Client: The target is a bacterial DUF1653 domain-containing protein: MKINNELFLWGQYKHYKGHSCVVIGEAMHSETLEELVIYTHDGKLWCRPKKMFLENIEIDGKIIPRFQFIETKNHMPKGKANENLL

The starting minibinder is: SEKEEVMEYGLKLVELASSEMSEDEAERFAEEMNEGVEKDLKGLSEKELEDLIKFFEEILENAEPNSEEANKAFGAIILVEMYLDYKRALNANQ

Folding the sequences together gives this model.
């Protein structure tokens, strides 16, 4: 299930330093309506501004995402998934 | 057991994804989850974490889709994979 246009629930992302993380959910600051992302990183769950999660950074003159989307982890085993039924 | 505790954390993780949370609620949830996961997993080797993932993957494969058992196993896999990635990063930096 998508939560946001560029944020995917159970989405696997790769941090620019090479670690994987998974988006777990969102929260909201009730007064400012600032969106927050809950995600796995460095062996822990983190709750950080969505803007920080989705921002780009500059390394060696190149602009790259802080967290690069890889795939959604919403998996069924292939032996039991729709692809076996095709 | 550790497996049972990790599955209960896994269920809570999936339940979080279905809920609307304030910032304060999300931060408290993350803190409690991190403490429990660390307690249960910090003593396991990379191989033991890999075997634990396989254990939960077998449960998920055999569970009825969207059942409580499936949700527990799915969430458990996410948490153990999170910790395995962390442990691999630590070991690679030695």
């Amino acid at each position: 299930m998508k939560i946001n246009n560029e944020l995917f629930l159970w989405g696997q992302y790769k941090h620019y330093k090479g670690h994987s993380c998974v988006v777990i959910g969102e929260a909201m600051h009730s007064e400012t309506l600032e969106e927050l992302v809950i995600y796995t990183h460095d062996g822990k769950l983190w709750c950080r501004p969505k803007k920080m999660f989705l921002e780009n950074i500059e390394i060696d003159g190149k602009i790259i995402p802080r967290f690069q989307f890889i795939e959604t982890k919403n998996h069924m085993p292939k032996g039991k998934a729709n692809e076996n039924l095709l | 057991s550790e497996k049972e505790e990790v599955m209960e954390y896994g269920l809570k993780l999936v339940e979080l994804a279905s809920s609307e949370m304030s910032e304060d609620e999300a931060e408290r949830f993350a803190e409690e989850m991190n403490e429990g996961v660390e307690k249960d997993l910090k003593g396991l080797s990379e191989k033991e974490l890999e075997d634990l993932i396989k254990f939960f993957e077998e449960i998920l494969e055999n569970a009825e889709p969207n059942s409580e058992e499936a949700n527990k196993a799915f969430g458990a896999i996410i948490l153990v994979e999170m910790y395995l990635d962390y442990k691999r990063a630590l070991n690679a930096n030695q």

Consultant: All structures and binding changes here are computed predictions, unconfirmed by measurement.

Client: What does E27D+E61Y+P65F do to the binder?

Consultant: Predicted affinity is about the same, so the baseline stays. The shorter D27 loosens its contact with target C47, while F65 settles against target M76 and Y61 grazes target P77, K78 and G79, for no net gain.

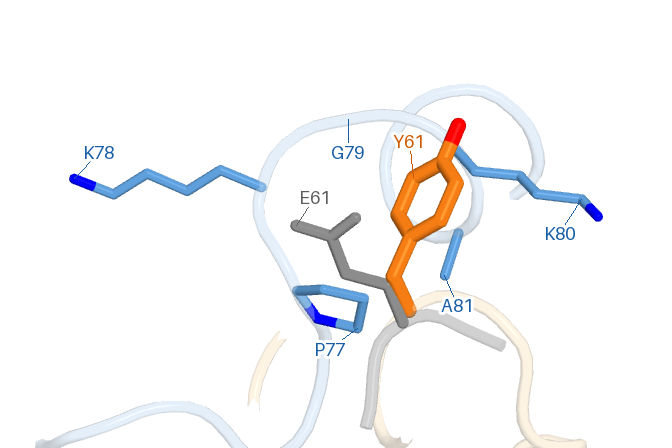
E61Y near target P77, K78 and G79, with the old side chain gray, the new one orange and target residues blue. In every panel, a dashed line is a polar contact in that particular model; the text goes by what most predictions agree on, which may be fewer bonds.

Client: What about S22Y+D85S+A89S?

Consultant: This mutant is level by the score and is not kept. Loop residue 22 trades light contact with target A27 and M28 for a place against target S30. Both new serines remain peripheral.

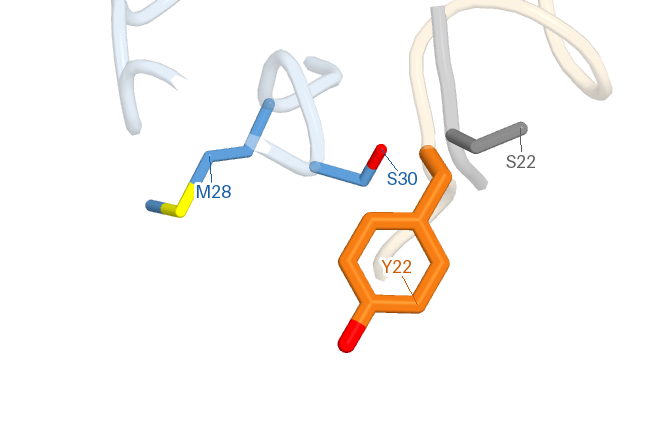
S22Y with target M28 and S30.

Client: And A17T?

Consultant: Binding is predicted to be essentially unchanged, so A17 stays. Alanine nestles against target L9 and W10, whereas threonine only brushes target E26, suggesting that those alanine contacts are dispensable.

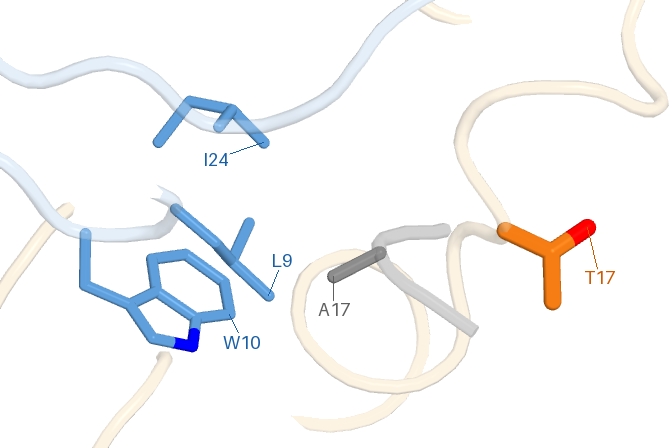
A17T beside target L9, W10 and I24.

Client: How does E23I fare?

Consultant: Predicted affinity hardly moves, and the baseline stands. The backbone hydrogen bond to target M28 drops out, but isoleucine lies against target A27, M28, H29 and L36, which may compensate.

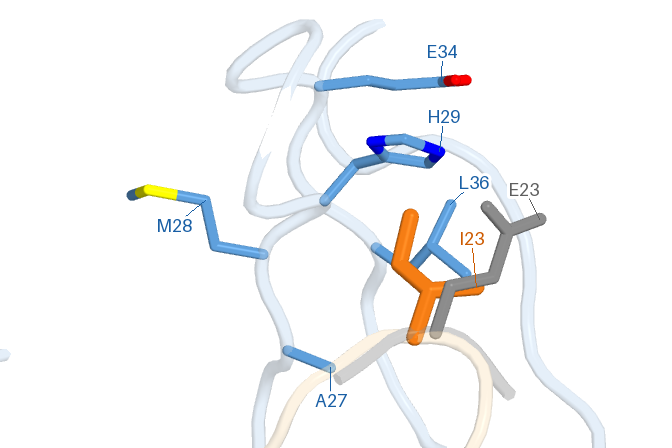
E23I among target A27, M28, H29 and L36.

Client: What happens with N34K+F74I+I78D?

Consultant: It is predicted to weaken binding greatly. No reliable placement emerges, so the new contacts are unknown. In the baseline, N34 hydrogen-bonds to the backbone of target L45, while F74 and I78 cover target W10. A charged aspartate beside that aromatic ring is plausibly costly, though no mutation is isolated.

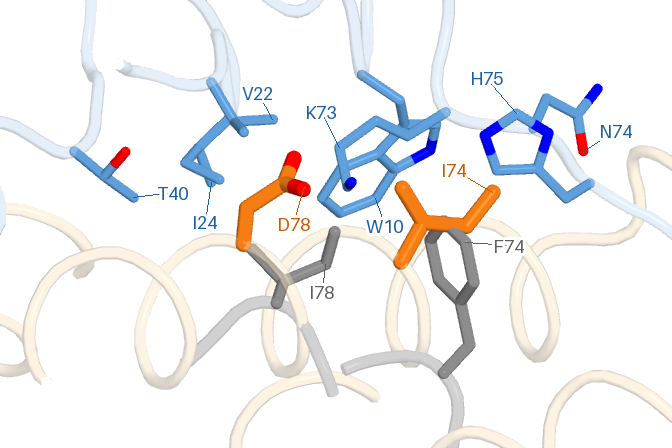
F74I+I78D overlaid on the baseline's pose, near target W10, V22 and K73.

Client: And D85H alone?

Consultant: Predicted affinity is lower. Aspartate only skims target S20, and histidine finds no lasting partner. Binder I78 leaves target V22, but that also happens in neutral mutants, so the contacts do not explain the decline.

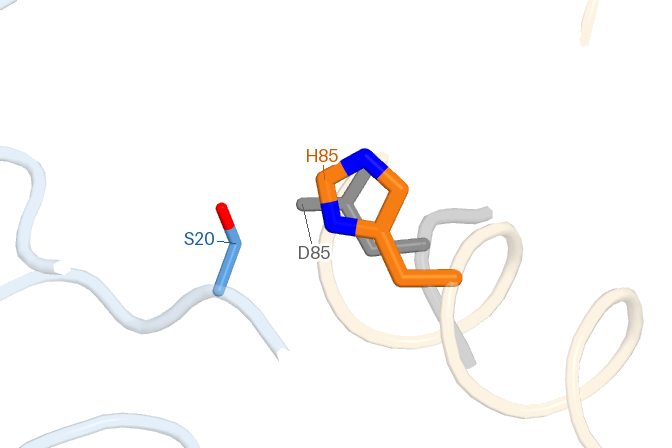
D85H with target S20.

Client: How about L16V+S22F+N34M?

Consultant: This is predicted to destabilize the complex. F22 meets target S30, but the shorter V16 no longer reaches target I38. M34 still rests on target K44 and L45, without asparagine's hydrogen bond. Either loss could contribute.

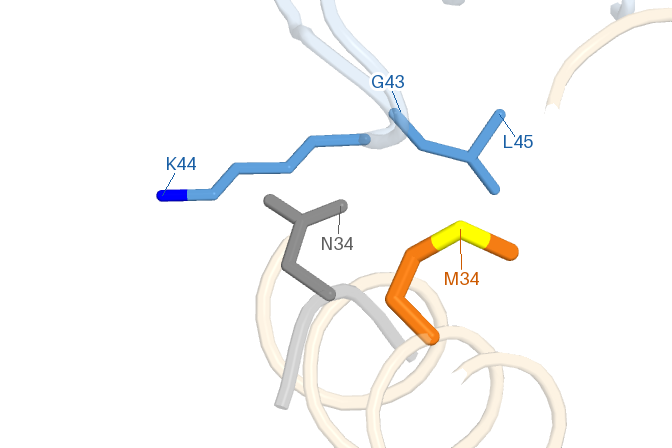
N34M beside target G43, K44 and L45.

Client: What does V14A do?

Consultant: It is predicted to weaken binding. Valine in helix 1 leans on target W10, and alanine falls short of it. The likely cost is reduced hydrophobic cover for that ring.

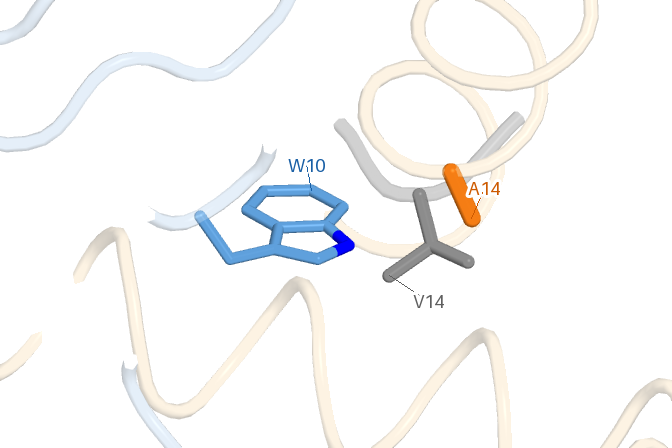
V14A with target W10.

Client: And L16W+A26F+E81Y?

Consultant: The mutant is far inferior by the score. W16 and F26 both touch target I38, and F26 also reaches target W46 and C47. However, the binder shifts, its L13 and A30 leave target L45, and E81's salt bridge to target K73 disappears. Crowding by two large rings, the lost charge pair, or both may be responsible.

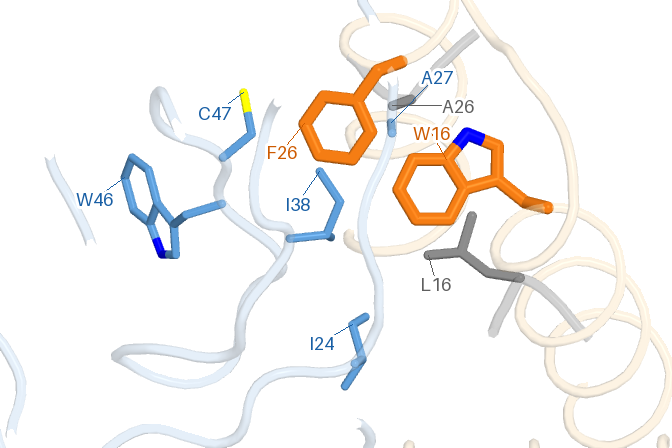
L16W+A26F around target I24, I38, W46 and C47.

Client: What comes of A17L+A26M+N34L?

Consultant: Predicted affinity is much lower, and the bound arrangement is too uncertain to read. In the baseline, A17 sits against target L9 and W10, and A26 against target I38. Larger side chains may not fit there, and leucine cannot supply N34's side-chain hydrogen bond.

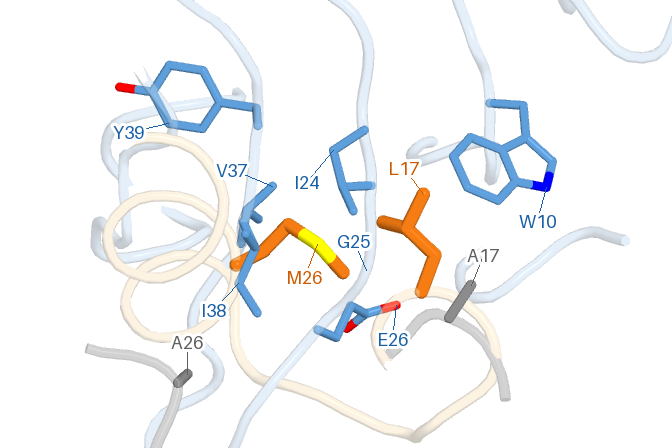
A17L+A26M overlaid on the baseline's pose, near target W10, I24 and I38.

Client: And E23F+F29N+F74L?

Consultant: It is predicted to destabilize the complex severely, leaving no trustworthy pose. The mutations remove aromatic rings that contact target L45 and W10, and add one where E23 meets target H29 and L36. Poorer hydrophobic fit is a reasonable guess.

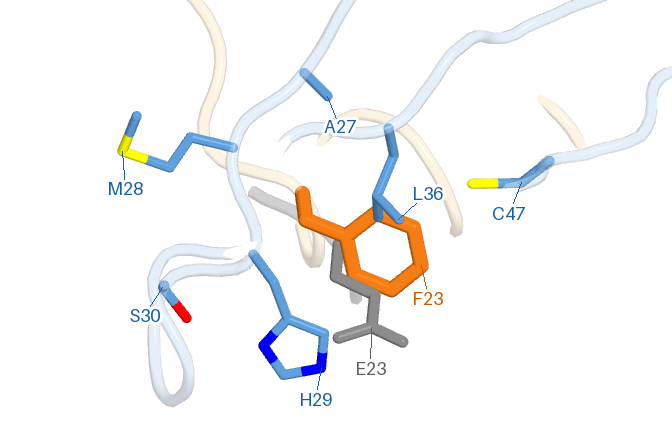
E23F with target M28, H29 and L36.

Client: How does Y86M compare?

Consultant: It roughly ties by the score and is not adopted. Methionine in helix 4 lies against target D42 and G43 as tyrosine does, so the ring appears unnecessary there.

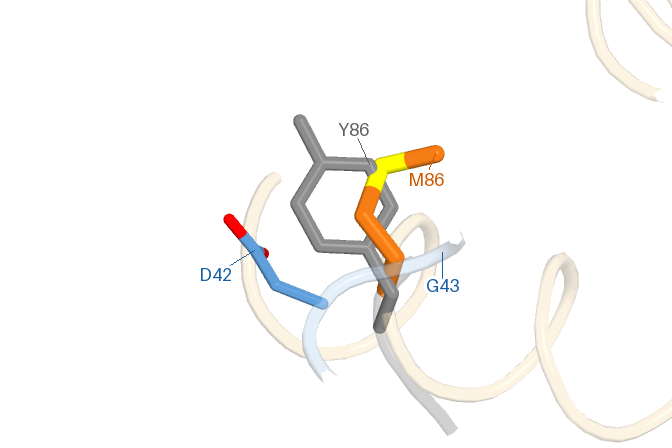
Y86M beside target D42 and G43.

Client: What about A30I?

Consultant: It is predicted to strengthen binding and becomes the baseline. Alanine in helix 2 reaches only target L45, whereas isoleucine spans target I38, L45, W46 and C47. The branched side chain probably fills spare room over these nonpolar strand residues, outweighing the contacts lost by binder A26 and I78.

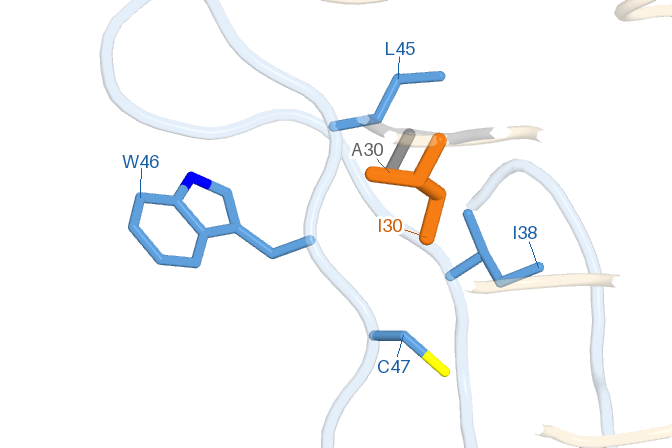
A30I with target I38, L45, W46 and C47.

Client: And L13A+L16V+M82F?

Consultant: Predicted affinity is lower than for the A30I baseline. Shortening the two helix 1 leucines thins their contacts with target W10, I24, I38 and L45, and the binder moves. F82 adds target L45 and binder F29 gains contacts, apparently without making up the difference.

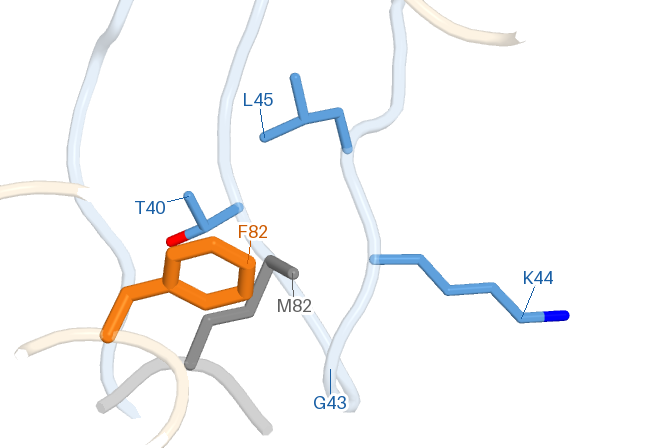
M82F near target T40, G43, K44 and L45.

Client: What does L16F+M21N+D85E do?

Consultant: It is predicted to stabilize the complex, so all three mutations join A30I in the baseline. F16 keeps target I38 and extends to target I24 and G25. N21 retains the backbone hydrogen bond to target M28 and adds contact with target A27, while E85 only grazes target S20. The ring's broader coverage is a plausible cause, but the contributions cannot be separated.

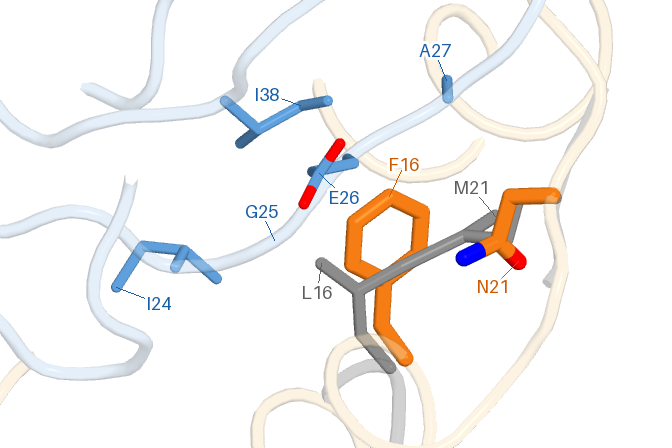
L16F+M21N with target I24, G25, A27 and I38.

Client: How about I30G+N34D+K42N?

Consultant: Binding is predicted to weaken sharply. Glycine gives up nearly all of isoleucine's contact with target I38, L45 and C47, and the binder repositions. D34 gains a salt bridge to target K44 but loses the hydrogen bond to target L45. Binder position 42 has no stable target contact either way, so the other two mutations are likelier causes.

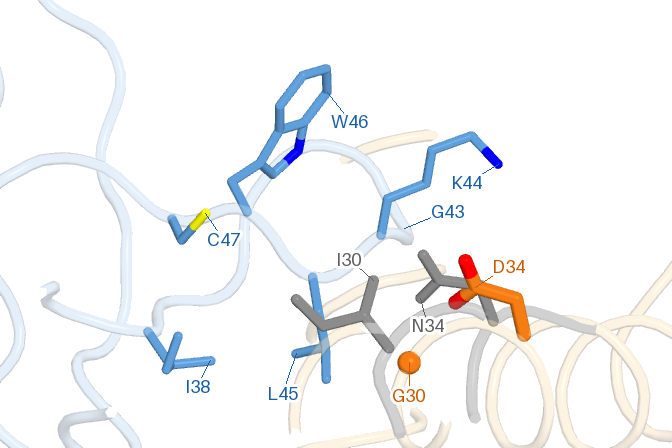
I30G+N34D near target I38, K44, L45 and C47.

Client: And F29W+N34Y+Y83N?

Consultant: By the score, it is far inferior. W29 still meets target L45, and residue 83 still skims target G43. Y34 keeps target K44 but loses both its packing and its hydrogen bond with target L45, which may matter most. Binder A26 and I30 also lose contacts.

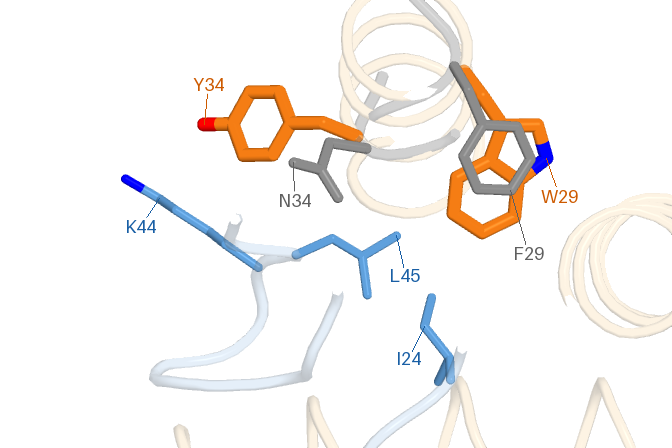
F29W+N34Y with target I24, K44 and L45.

Client: What happens with N66G?

Consultant: Predicted affinity is about unchanged, so the baseline holds. This loop position goes from no persistent contact to a faint one with target L86, and seems to contribute little.

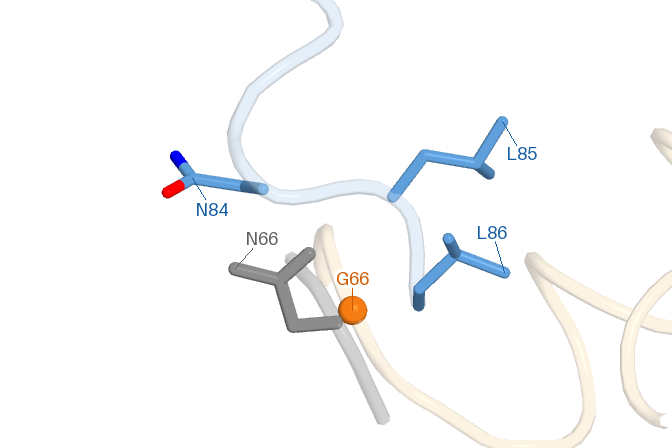
N66G near target N84, L85 and L86.

Client: Which design is best overall?

Consultant: The one carrying L16F+M21N+A30I+D85E, with a confidently modelled interface and far higher predicted affinity than the start: SEKEEVMEYGLKLVEFASSENSEDEAERFIEEMNEGVEKDLKGLSEKELEDLIKFFEEILENAEPNSEEANKAFGAIILVEMYLEYKRALNANQ

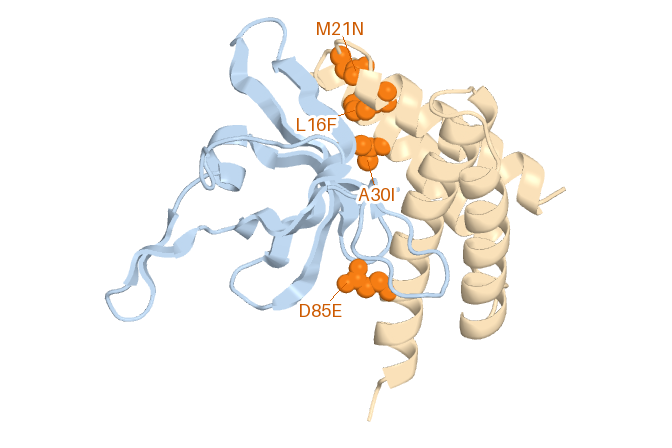
The final complex, with the target pale blue, the binder pale orange and the L16F+M21N+A30I+D85E side chains as orange spheres.

Client: What does this target want from a binder?

Consultant: The predictions favor well-fitted hydrophobic cover for its strands. Binder L13, V14, A17, F74 and I78 surround target W10, while binder F16, A26, F29, I30 and M33 cover the patch formed by target I24, I38, L45 and C47. The clearest evidence, from single mutations, favors valine over alanine at binder position 14 and isoleucine over alanine at 30. Phenylalanine at 16 is supported only in combination.

Polar contacts complete the interface. Binder N21 and E23 pair with the backbone of target M28, binder E81 forms a salt bridge with target K73, and binder N34 hydrogen-bonds to the backbone of target L45. Every mutant replacing N34 has lower predicted affinity, although each carries other mutations.

Combined mutants also argue, tentatively, against shrinking binder positions 13, 16 or 74, placing a charge at 78, or adding bulk at 26. New contacts at the rim, from binder positions 22, 61 and 65, bring no clear predicted gain.